Minibinder swaps against an N-acetyltransferase

Target, an N-acetyltransferase: MIKELHTQRLHLRRLAVSDSPRLFKLWSDPDVTKYMNITTFTHETQATEMIELLEELAHAGEAIRFSIIERNSNEIIGTCGFNSIDLDNAKVEIGYDIAKAYWGMGYAPEGIKALIEYAFETLKINRIEAKVEPANVNSIKVLQKLHFTFEGKLRQYENSKGNFIDINIYSLLKTD

Starting binder: MSESAALEVAARMLSSVGREQAVRLLPRMEAFLRRRGVDVEEDEFWRELRRKYRAELARVEAR

Modelled complex:
């Protein structure tokens, strides 16, 4: 699988264990983790283990995650990638998280657009999915900006942090 | 018996994906845990979680 992607402002590269201190800071911020299906991290070793697990899944072709690096500052501002890769059905699910200080600056759509292009052009994917809680208006705006189609709301679809939550399903097809 | 960060991260990964994907990922999570010294056959937390996903696998395979 590809090791890196470039955009106008961003360098997306595979996770490294050396990212642990910075990613711990992101994943210990409850504003960042609010709509993620994880409990906010409390120890840096949790970030180290997550990075190692995500890289093992990437080597197995099951998922892939990139650190999002802002090119001028060389600072990690988030992560993005495919939460699942299903080559038999030519579909992937995207996911991302951005540090709060970098919200509203167009970084998420910029990074996700590069993932969309990689999925369609290199991986030969047909369908890209996104799962979003209805209350996550910022993510919905990102998906709308990228021309994802709303397909429906799955009622009480997931158990997240002890509560059953609704999930909106969005998709983008190669022919869209 | 204290849980390692590896156990917590692997369990969170399984809970963060759809049920069918979680079942498919189960062997990879166990390999990850074994490399970190976790006895996946004897750890009580992991055994209960594995039992849950094995029940789901049996339902899927019965179709």
């Amino acid at each position: 699988m590809i090791k890196e992607l470039h955009t106008q402002r961003l360098h997306l590269r595979r996770l490294a264990v050396s990212d642990s201190p910075r990613l711990f800071k992101l994943w210990s911020d409850p504003d960042v983790t609010k709509y993620m299906n994880i409990t906010t991290f409390t120890h840096e070793t949790q970030a180290t283990e997550m990075i190692e697990l995500l890289e093992e899944l990437a080597h197995a072709g099951e998922a892939i995650r990139f650190s999002i690096i802002e090119r001028n500052s060389n600072e990690i501002i988030g992560t993005c990638g495919f939460n699942s890769i299903d080559l038999d059905n030519a579909k992937v699910e995207i996911g991302y998280d951005i540090a709060k200080a970098y919200w509203g600056m167009g970084y998420a759509p910029e990074g996700i657009k590069a993932l969309i292009e990689y999925a369609f052009e290199t991986l030969k994917i047909n369908r890209i999915e996104a799962k979003v809680e209805p209350a996550n208006v910022n993510s919905i705006k990102v998906l709308q900006k990228l021309h994802f189609t709303f397909e429906g709301k799955l009622r009480q679809y997931e158990n997240s942090k002890g509560n059953f939550i609704d999930i909106n399903i969005y998709s983008l097809l190669k022919t869209d | 018996m204290s849980e390692s960060a590896a156990l917590e991260v692997a369990a969170r990964m399984l809970s963060s994906v759809g049920r069918e994907q979680a079942v498919r990922l189960l062997p990879r999570m166990e390999a990850f845990l074994r490399r970190r010294g976790v006895d996946v056959e004897e750890d009580e937390f992991w055994r209960e979680l594995r039992r849950k996903y094995r029940a789901e696998l049996a339902r899927v395979e019965a179709r």

All structures and binding outcomes here were computed, not measured.

Candidate 1. The swap p.Ala6Lys replaced a first-helix binder alanine that grazed target Glu49. With it, predicted engagement was severely impaired relative to the start, the initial working design. No reliable pose emerged; lysine may have been too long here, despite its complementary charge.

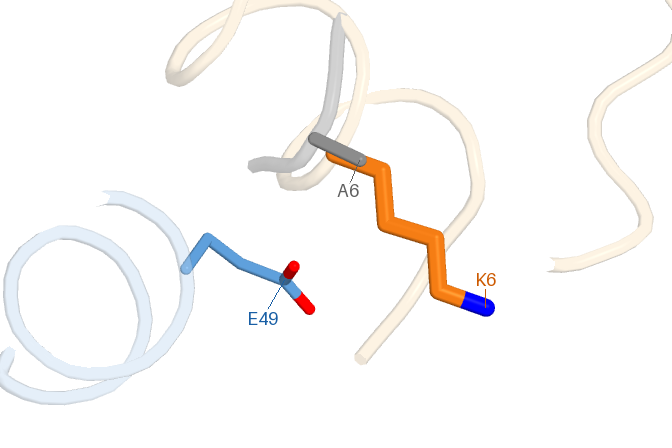
Binder p.Ala6Lys overlaid on the earlier pose near target Glu49, with the old side chain gray, the new orange and target residues blue. Each close-up shows one of several predicted models, with close polar atoms joined by dashes; only those that persist from model to model count as bonds in the text.

Candidate 2. In p.Arg24Leu/p.Leu25Tyr/p.Arg28Val/p.Arg36Gln, the first three original residues had contacted target Glu62, while binder Arg36 had paired with target Glu49, Glu52 and Glu56. The predicted outcome against the working design was a heavy loss. The complex could not be modelled confidently, possibly because so much charge pairing vanished at once.

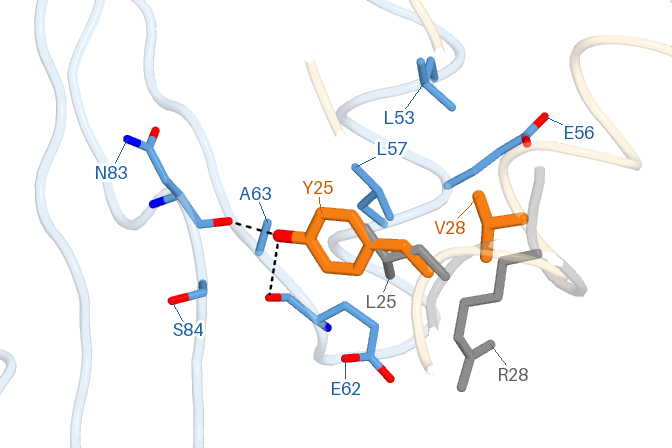
Swaps p.Leu25Tyr/p.Arg28Val near target Leu57 and Glu62.

Candidate 3. The swaps p.Leu26Thr/p.Arg28Pro/p.Arg36His/p.Ala55Pro replaced two salt-bridging arginines and two residues without steady target contacts. Predicted binding trailed the working design's badly. With no dependable pose, lost charge pairing could not be separated from disturbed folding.

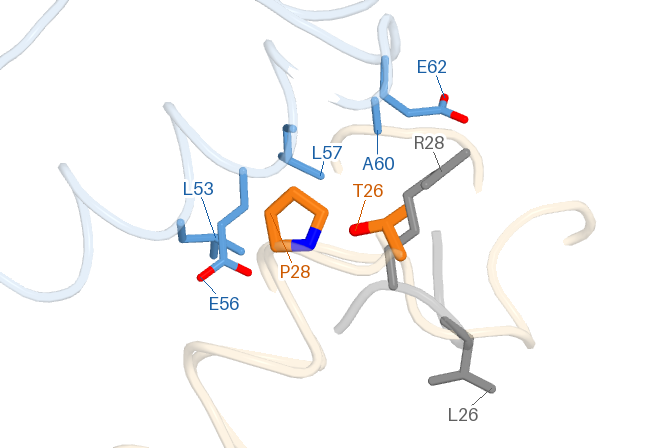
Swaps p.Leu26Thr/p.Arg28Pro overlaid on the earlier pose near target Leu57, Ala60 and Glu62.

Candidate 4. Before p.Arg12Gln, the first-helix arginine lay against target Thr39 and Phe41, hydrogen-bonding to the Thr39 backbone. The mutant was predicted to bind far more avidly and became the working design. Glutamine kept that bond and nestled against target Ile38 and Thr39, suggesting that a shorter, neutral side chain suited this loop.

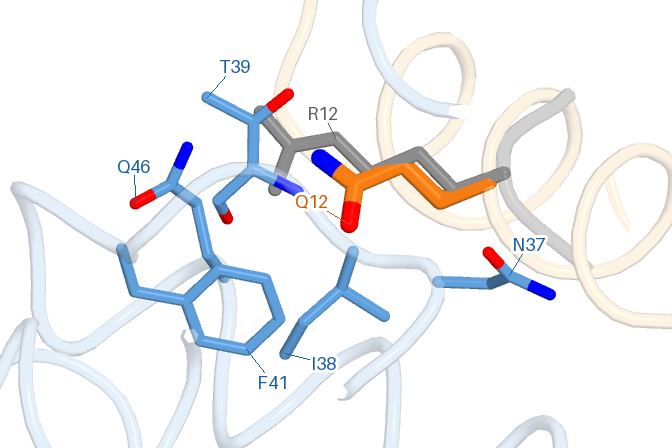
Swap p.Arg12Gln near target Ile38, Thr39 and Phe41.

Candidate 5. In p.Val9Met/p.Val17Thr, binder Val9 had rested on target Gln46, Glu49, Met50 and Leu53, while Val17, in a binder loop, had brushed target Asn83. Predicted binding versus the working design: much weaker. Methionine reached target Phe41 instead of Leu53, and threonine made no lasting contact. The longer methionine may have fitted poorly, though neither swap was isolated.

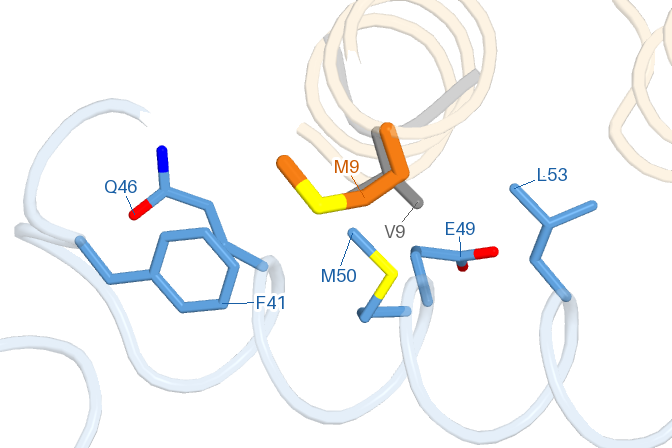
Swap p.Val9Met near target Phe41, Met50 and Leu53.

Candidate 6. The swap p.Ala6Tyr again replaced the alanine skimming target Glu49. Expected binding was far weaker than the working design's. As with lysine, no credible pose appeared, suggesting little room for a large side chain.

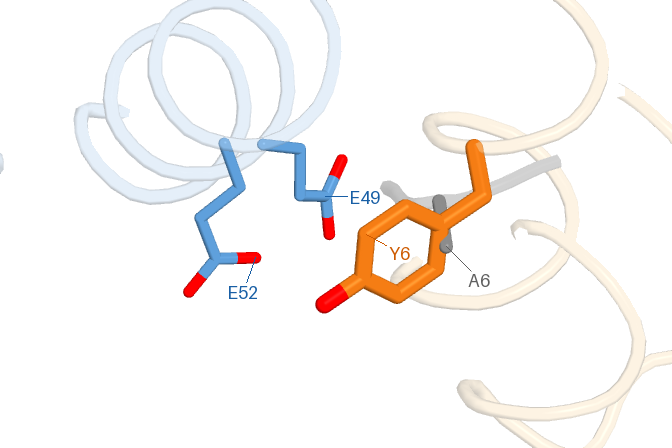
Swap p.Ala6Tyr near target Glu49 and Glu52.

Candidate 7. The swaps p.Val9Thr/p.Gln12Ile/p.Met13Val/p.Phe32Tyr replaced the glutamine beside target Thr39 and three nonpolar residues around target Leu53. With them, predicted engagement was greatly impaired. Threonine and tyrosine retained only target Glu49, isoleucine lost the backbone hydrogen bond, and valine met target Met50 and Leu53. Hydroxyls near a nonpolar patch may have contributed.

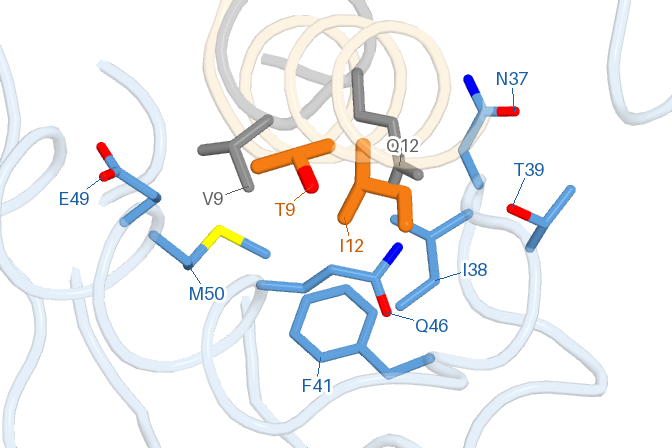
Swaps p.Val9Thr/p.Gln12Ile near target Ile38, Phe41, Glu49 and Met50.

Candidate 8. Before p.Leu25Asn, the second-helix leucine leaned on target Glu62. The computed outcome against the working design was a large loss. Asparagine scarcely reached that glutamate; being polar and a poorer helix former, it probably could not replace leucine's packing.

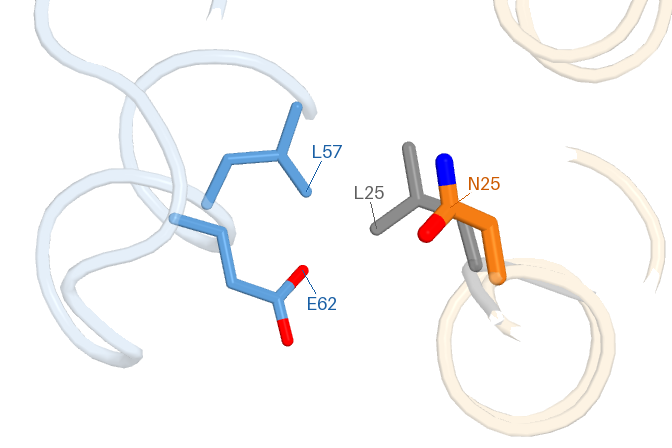
Swap p.Leu25Asn near target Leu57 and Glu62.

Candidate 9. In p.Ala6His/p.Glu8Gln/p.Met29Phe/p.Phe32Lys, alanine had grazed target Glu49, glutamate had hydrogen-bonded to target Gln46, and methionine and phenylalanine had shared target Leu53. Predicted binding fell far behind the working design's. Histidine bonded to target Glu49, glutamine kept Gln46, phenylalanine added Leu57, and lysine paired with Glu49 and Glu52. However, binder Ala5 lost its packing, so the first helix may have been displaced.

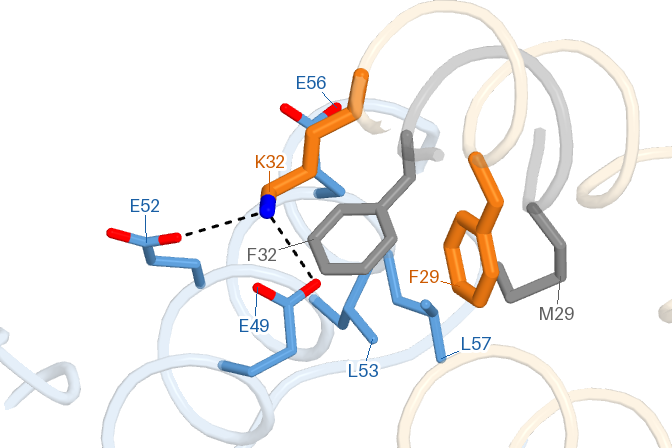
Swaps p.Met29Phe/p.Phe32Lys near target Glu49, Glu52, Leu53 and Leu57.

Candidate 10. The swap p.Met29Ala shortened a second-helix residue touching target Leu53. The mutant was predicted to bind less avidly than the working design. Alanine made no steady contact, and binder Val9 and Met13 lost target Leu53 and Leu54, respectively. Methionine's bulk may have supported its neighbours.

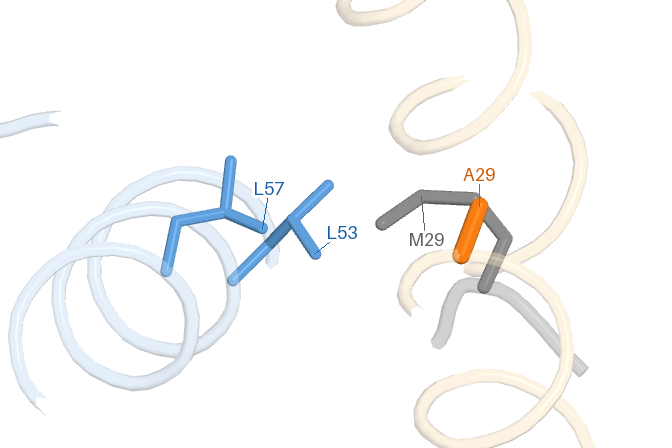
Swap p.Met29Ala near target Leu53 and Leu57.

Candidate 11. Before p.Val9Trp/p.Arg28Tyr, valine sat against the target helix around Met50, and arginine contacted target Ala60 and Glu62. Expected binding was much weaker than the working design's. No trustworthy pose resulted; tryptophan plausibly overfilled valine's site, though tyrosine could have contributed.

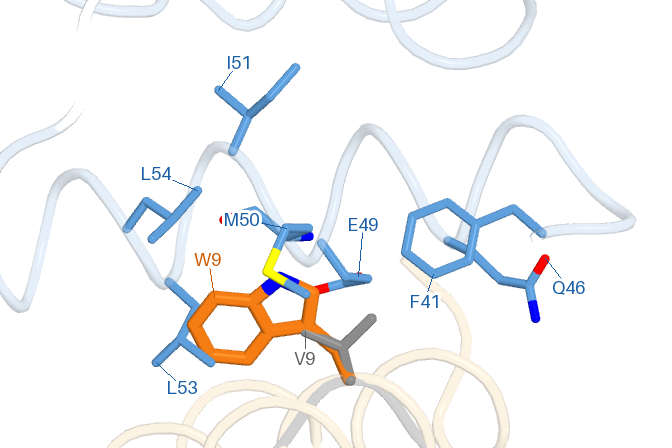
Swap p.Val9Trp overlaid on the earlier pose near target Phe41, Gln46 and Met50.

Candidate 12. In p.Leu25Val/p.Arg28Pro, both original residues had touched target Glu62, with arginine forming a salt bridge. With both swaps, predicted engagement was enhanced, and this became the working design. Valine contacted target Leu57 and Glu62, and proline met Leu57 and Ala60. Their joint nonpolar packing may have outweighed the lost bridge and proline's usual cost in a helix.

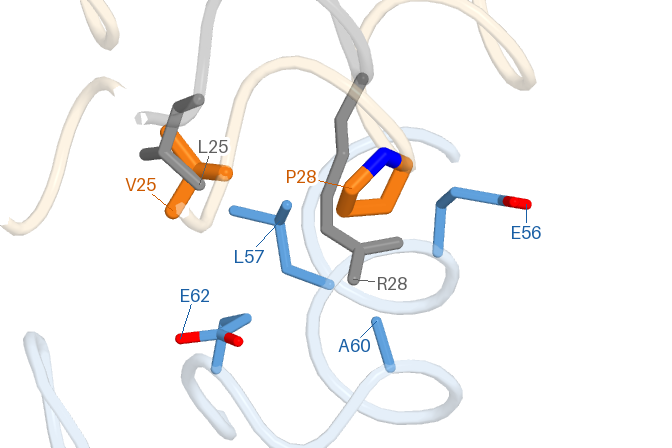
Swaps p.Leu25Val/p.Arg28Pro near target Leu57, Ala60 and Glu62.

Candidate 13. Before p.Gln21Glu, the second-helix glutamine hydrogen-bonded to the backbone of target Asn83 and touched Ser84, both in a strand. The predicted outcome against the working design was a loss. Glutamate kept the serine contact but lost the bond and lay near target Glu93, which probably repelled it.

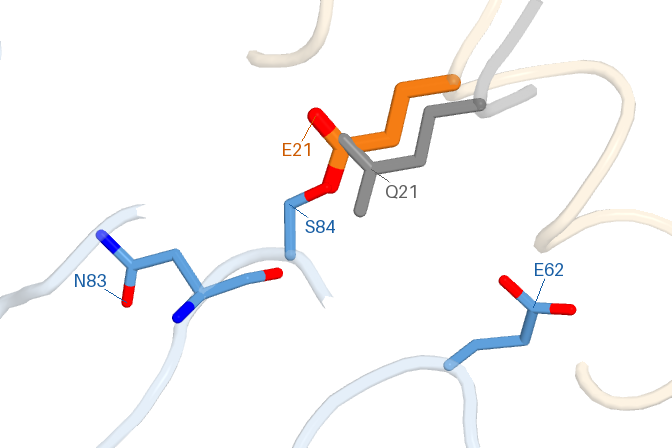
Swap p.Gln21Glu near target Asn83 and Ser84.

Candidate 14. The swap p.Ala55Glu altered a third-helix residue with no steady target contact. Predicted binding resembled that of the working design, which was retained. Glutamate also stayed off the interface, probably explaining the indifference.

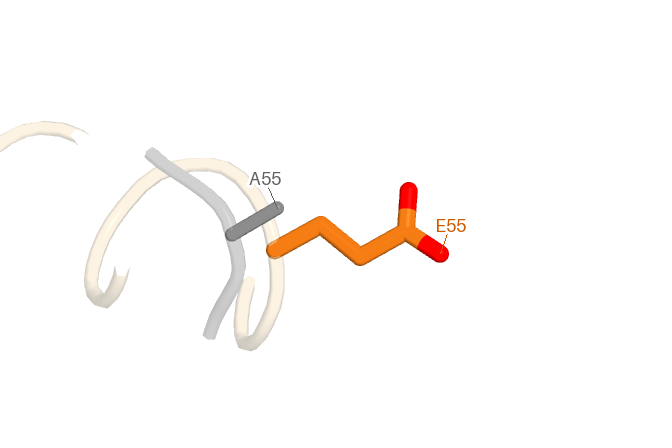
Swap p.Ala55Glu, with no target residue close enough to draw.

Candidate 15. In p.Met13Val/p.Leu26Ile/p.Ala31Arg/p.Arg54Glu, methionine had covered target Leu53, Leu54 and Leu57, alanine had grazed target Glu56, and the others had lacked steady contacts. The mutant was predicted to bind more avidly and became the working design. Valine met target Met50 and Leu53, arginine formed a salt bridge with Glu56, and the other two remained off the interface. Either new interaction could have helped, even as binder Met29 lost target Leu53.

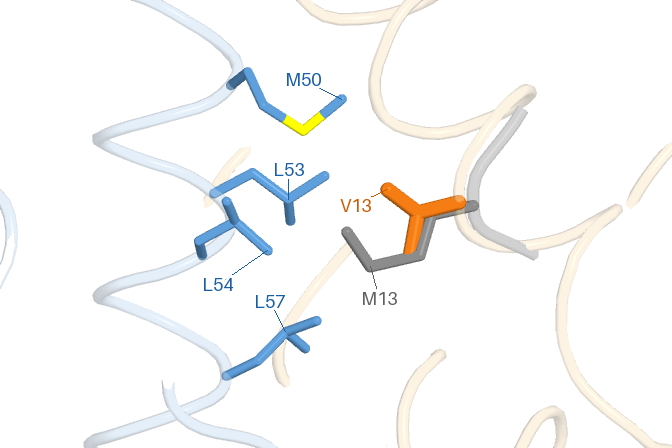
Swap p.Met13Val near target Met50, Leu53, Leu54 and Leu57.

Candidate 16. Before p.Ser2Asn/p.Gln12Met/p.Ser16Asn/p.Phe32Leu, these positions contacted target Glu49, Thr39, Asn37 and the helix around Leu53, respectively. Predicted binding versus the working design: about equivalent, so none was kept. Binder Asn2 and Met12 lost hydrogen bonds, but Asn16 gained one to the target Asn37 backbone. Methionine lay against target Ile38 and Phe41, and leucine against Glu52 and Leu53. Gains and losses may have cancelled.

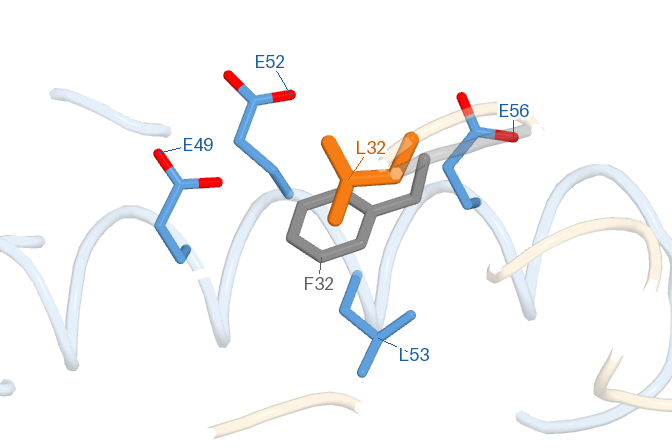
Swap p.Phe32Leu near target Glu52 and Leu53.

Candidate 17. In p.Val13Ala/p.Arg24Val, valine had touched target Met50 and Leu53, and arginine target Glu62. Expected binding was far weaker than the working design's. Binder Val24 still met the glutamate, whereas Ala13 hardly reached the leucine. Lost nonpolar packing was a plausible cause, although removing a positive charge may also have mattered.

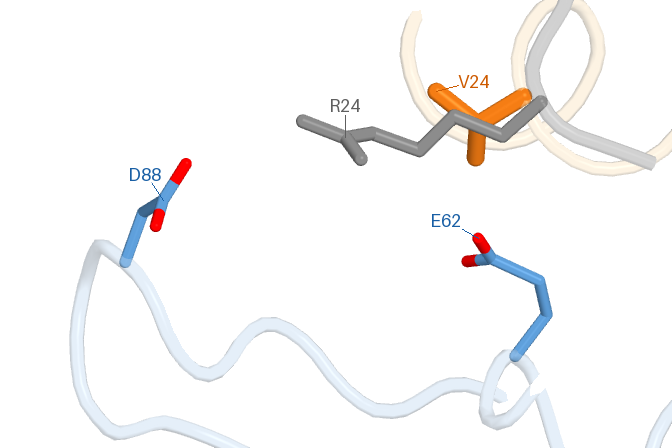
Swap p.Arg24Val near target Glu62 and Asp88.

Candidate 18. Before p.Glu8Gln/p.Val9Pro, glutamate hydrogen-bonded to target Gln46, and valine contacted target Phe41, Gln46, Glu49 and Met50. Predicted binding was weaker than the working design's. Glutamine preserved the bond, but proline retained only target Glu49 and Met50, suggesting thinner packing or a distorted first helix.

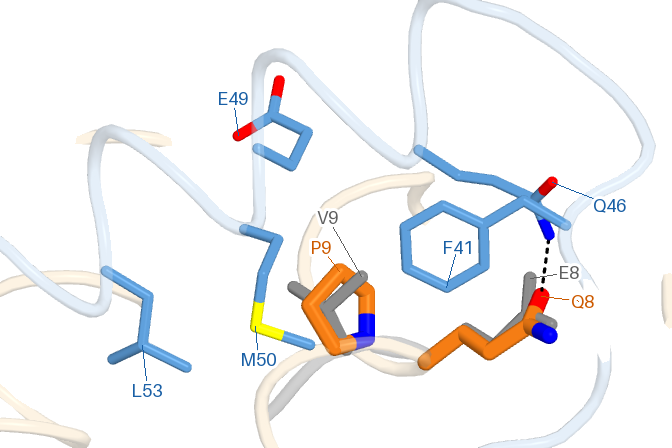
Swaps p.Glu8Gln/p.Val9Pro near target Phe41, Gln46, Glu49 and Met50.

Candidate 19. The swap p.Phe32Arg replaced a second-helix ring spanning target Glu49, Glu52, Leu53 and Glu56. With it, predicted engagement was severely impaired. Arginine formed salt bridges with target Glu49 and Glu52 and still touched Leu53, but binder Ala5 and Val9 each lost some packing. Charge pairing apparently could not replace the ring's broad nonpolar surface.

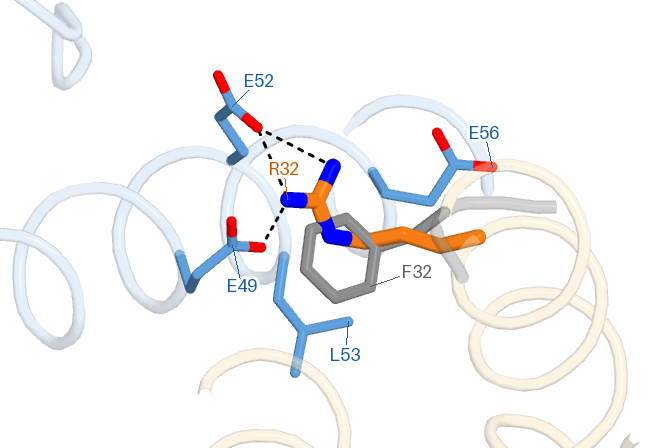
Swap p.Phe32Arg near target Glu49, Glu52, Leu53 and Glu56.

The best design was candidate 15, carrying p.Arg12Gln/p.Met13Val/p.Leu25Val/p.Leu26Ile/p.Arg28Pro/p.Ala31Arg/p.Arg54Glu. Its interface was modelled confidently, and its predicted binding far surpassed the start's.

Final binder: MSESAALEVAAQVLSSVGREQAVRVIPPMERFLRRRGVDVEEDEFWRELRRKYEAELARVEAR

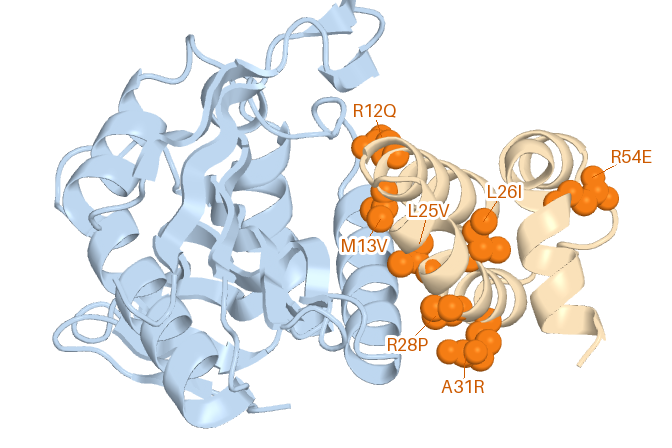
The final complex, with the target pale blue, the binder pale orange and side chains differing from the start as orange spheres.

The predictions favored nonpolar binder residues along the target helix bearing Met50, Leu53 and Leu57: Val9, Val13, Phe32 and the jointly introduced Val25 and Pro28, with methionine preferred over alanine at position 29. Around them, binder Arg31, Arg35 and Arg36 paired with the target's acidic patch of Glu49, Glu52 and Glu56. Neutral glutamines at binder positions 12 and 21 hydrogen-bonded to the target backbone, and Gln12 was the only gain traced to a single swap.

The predictions disfavored large residues at binder position 6, glutamate at 21, asparagine at 25 and positive charge at 32, even when it added salt bridges. Replacing binder Val9 or shrinking Val13 to alanine also accompanied predicted losses, though always alongside other swaps.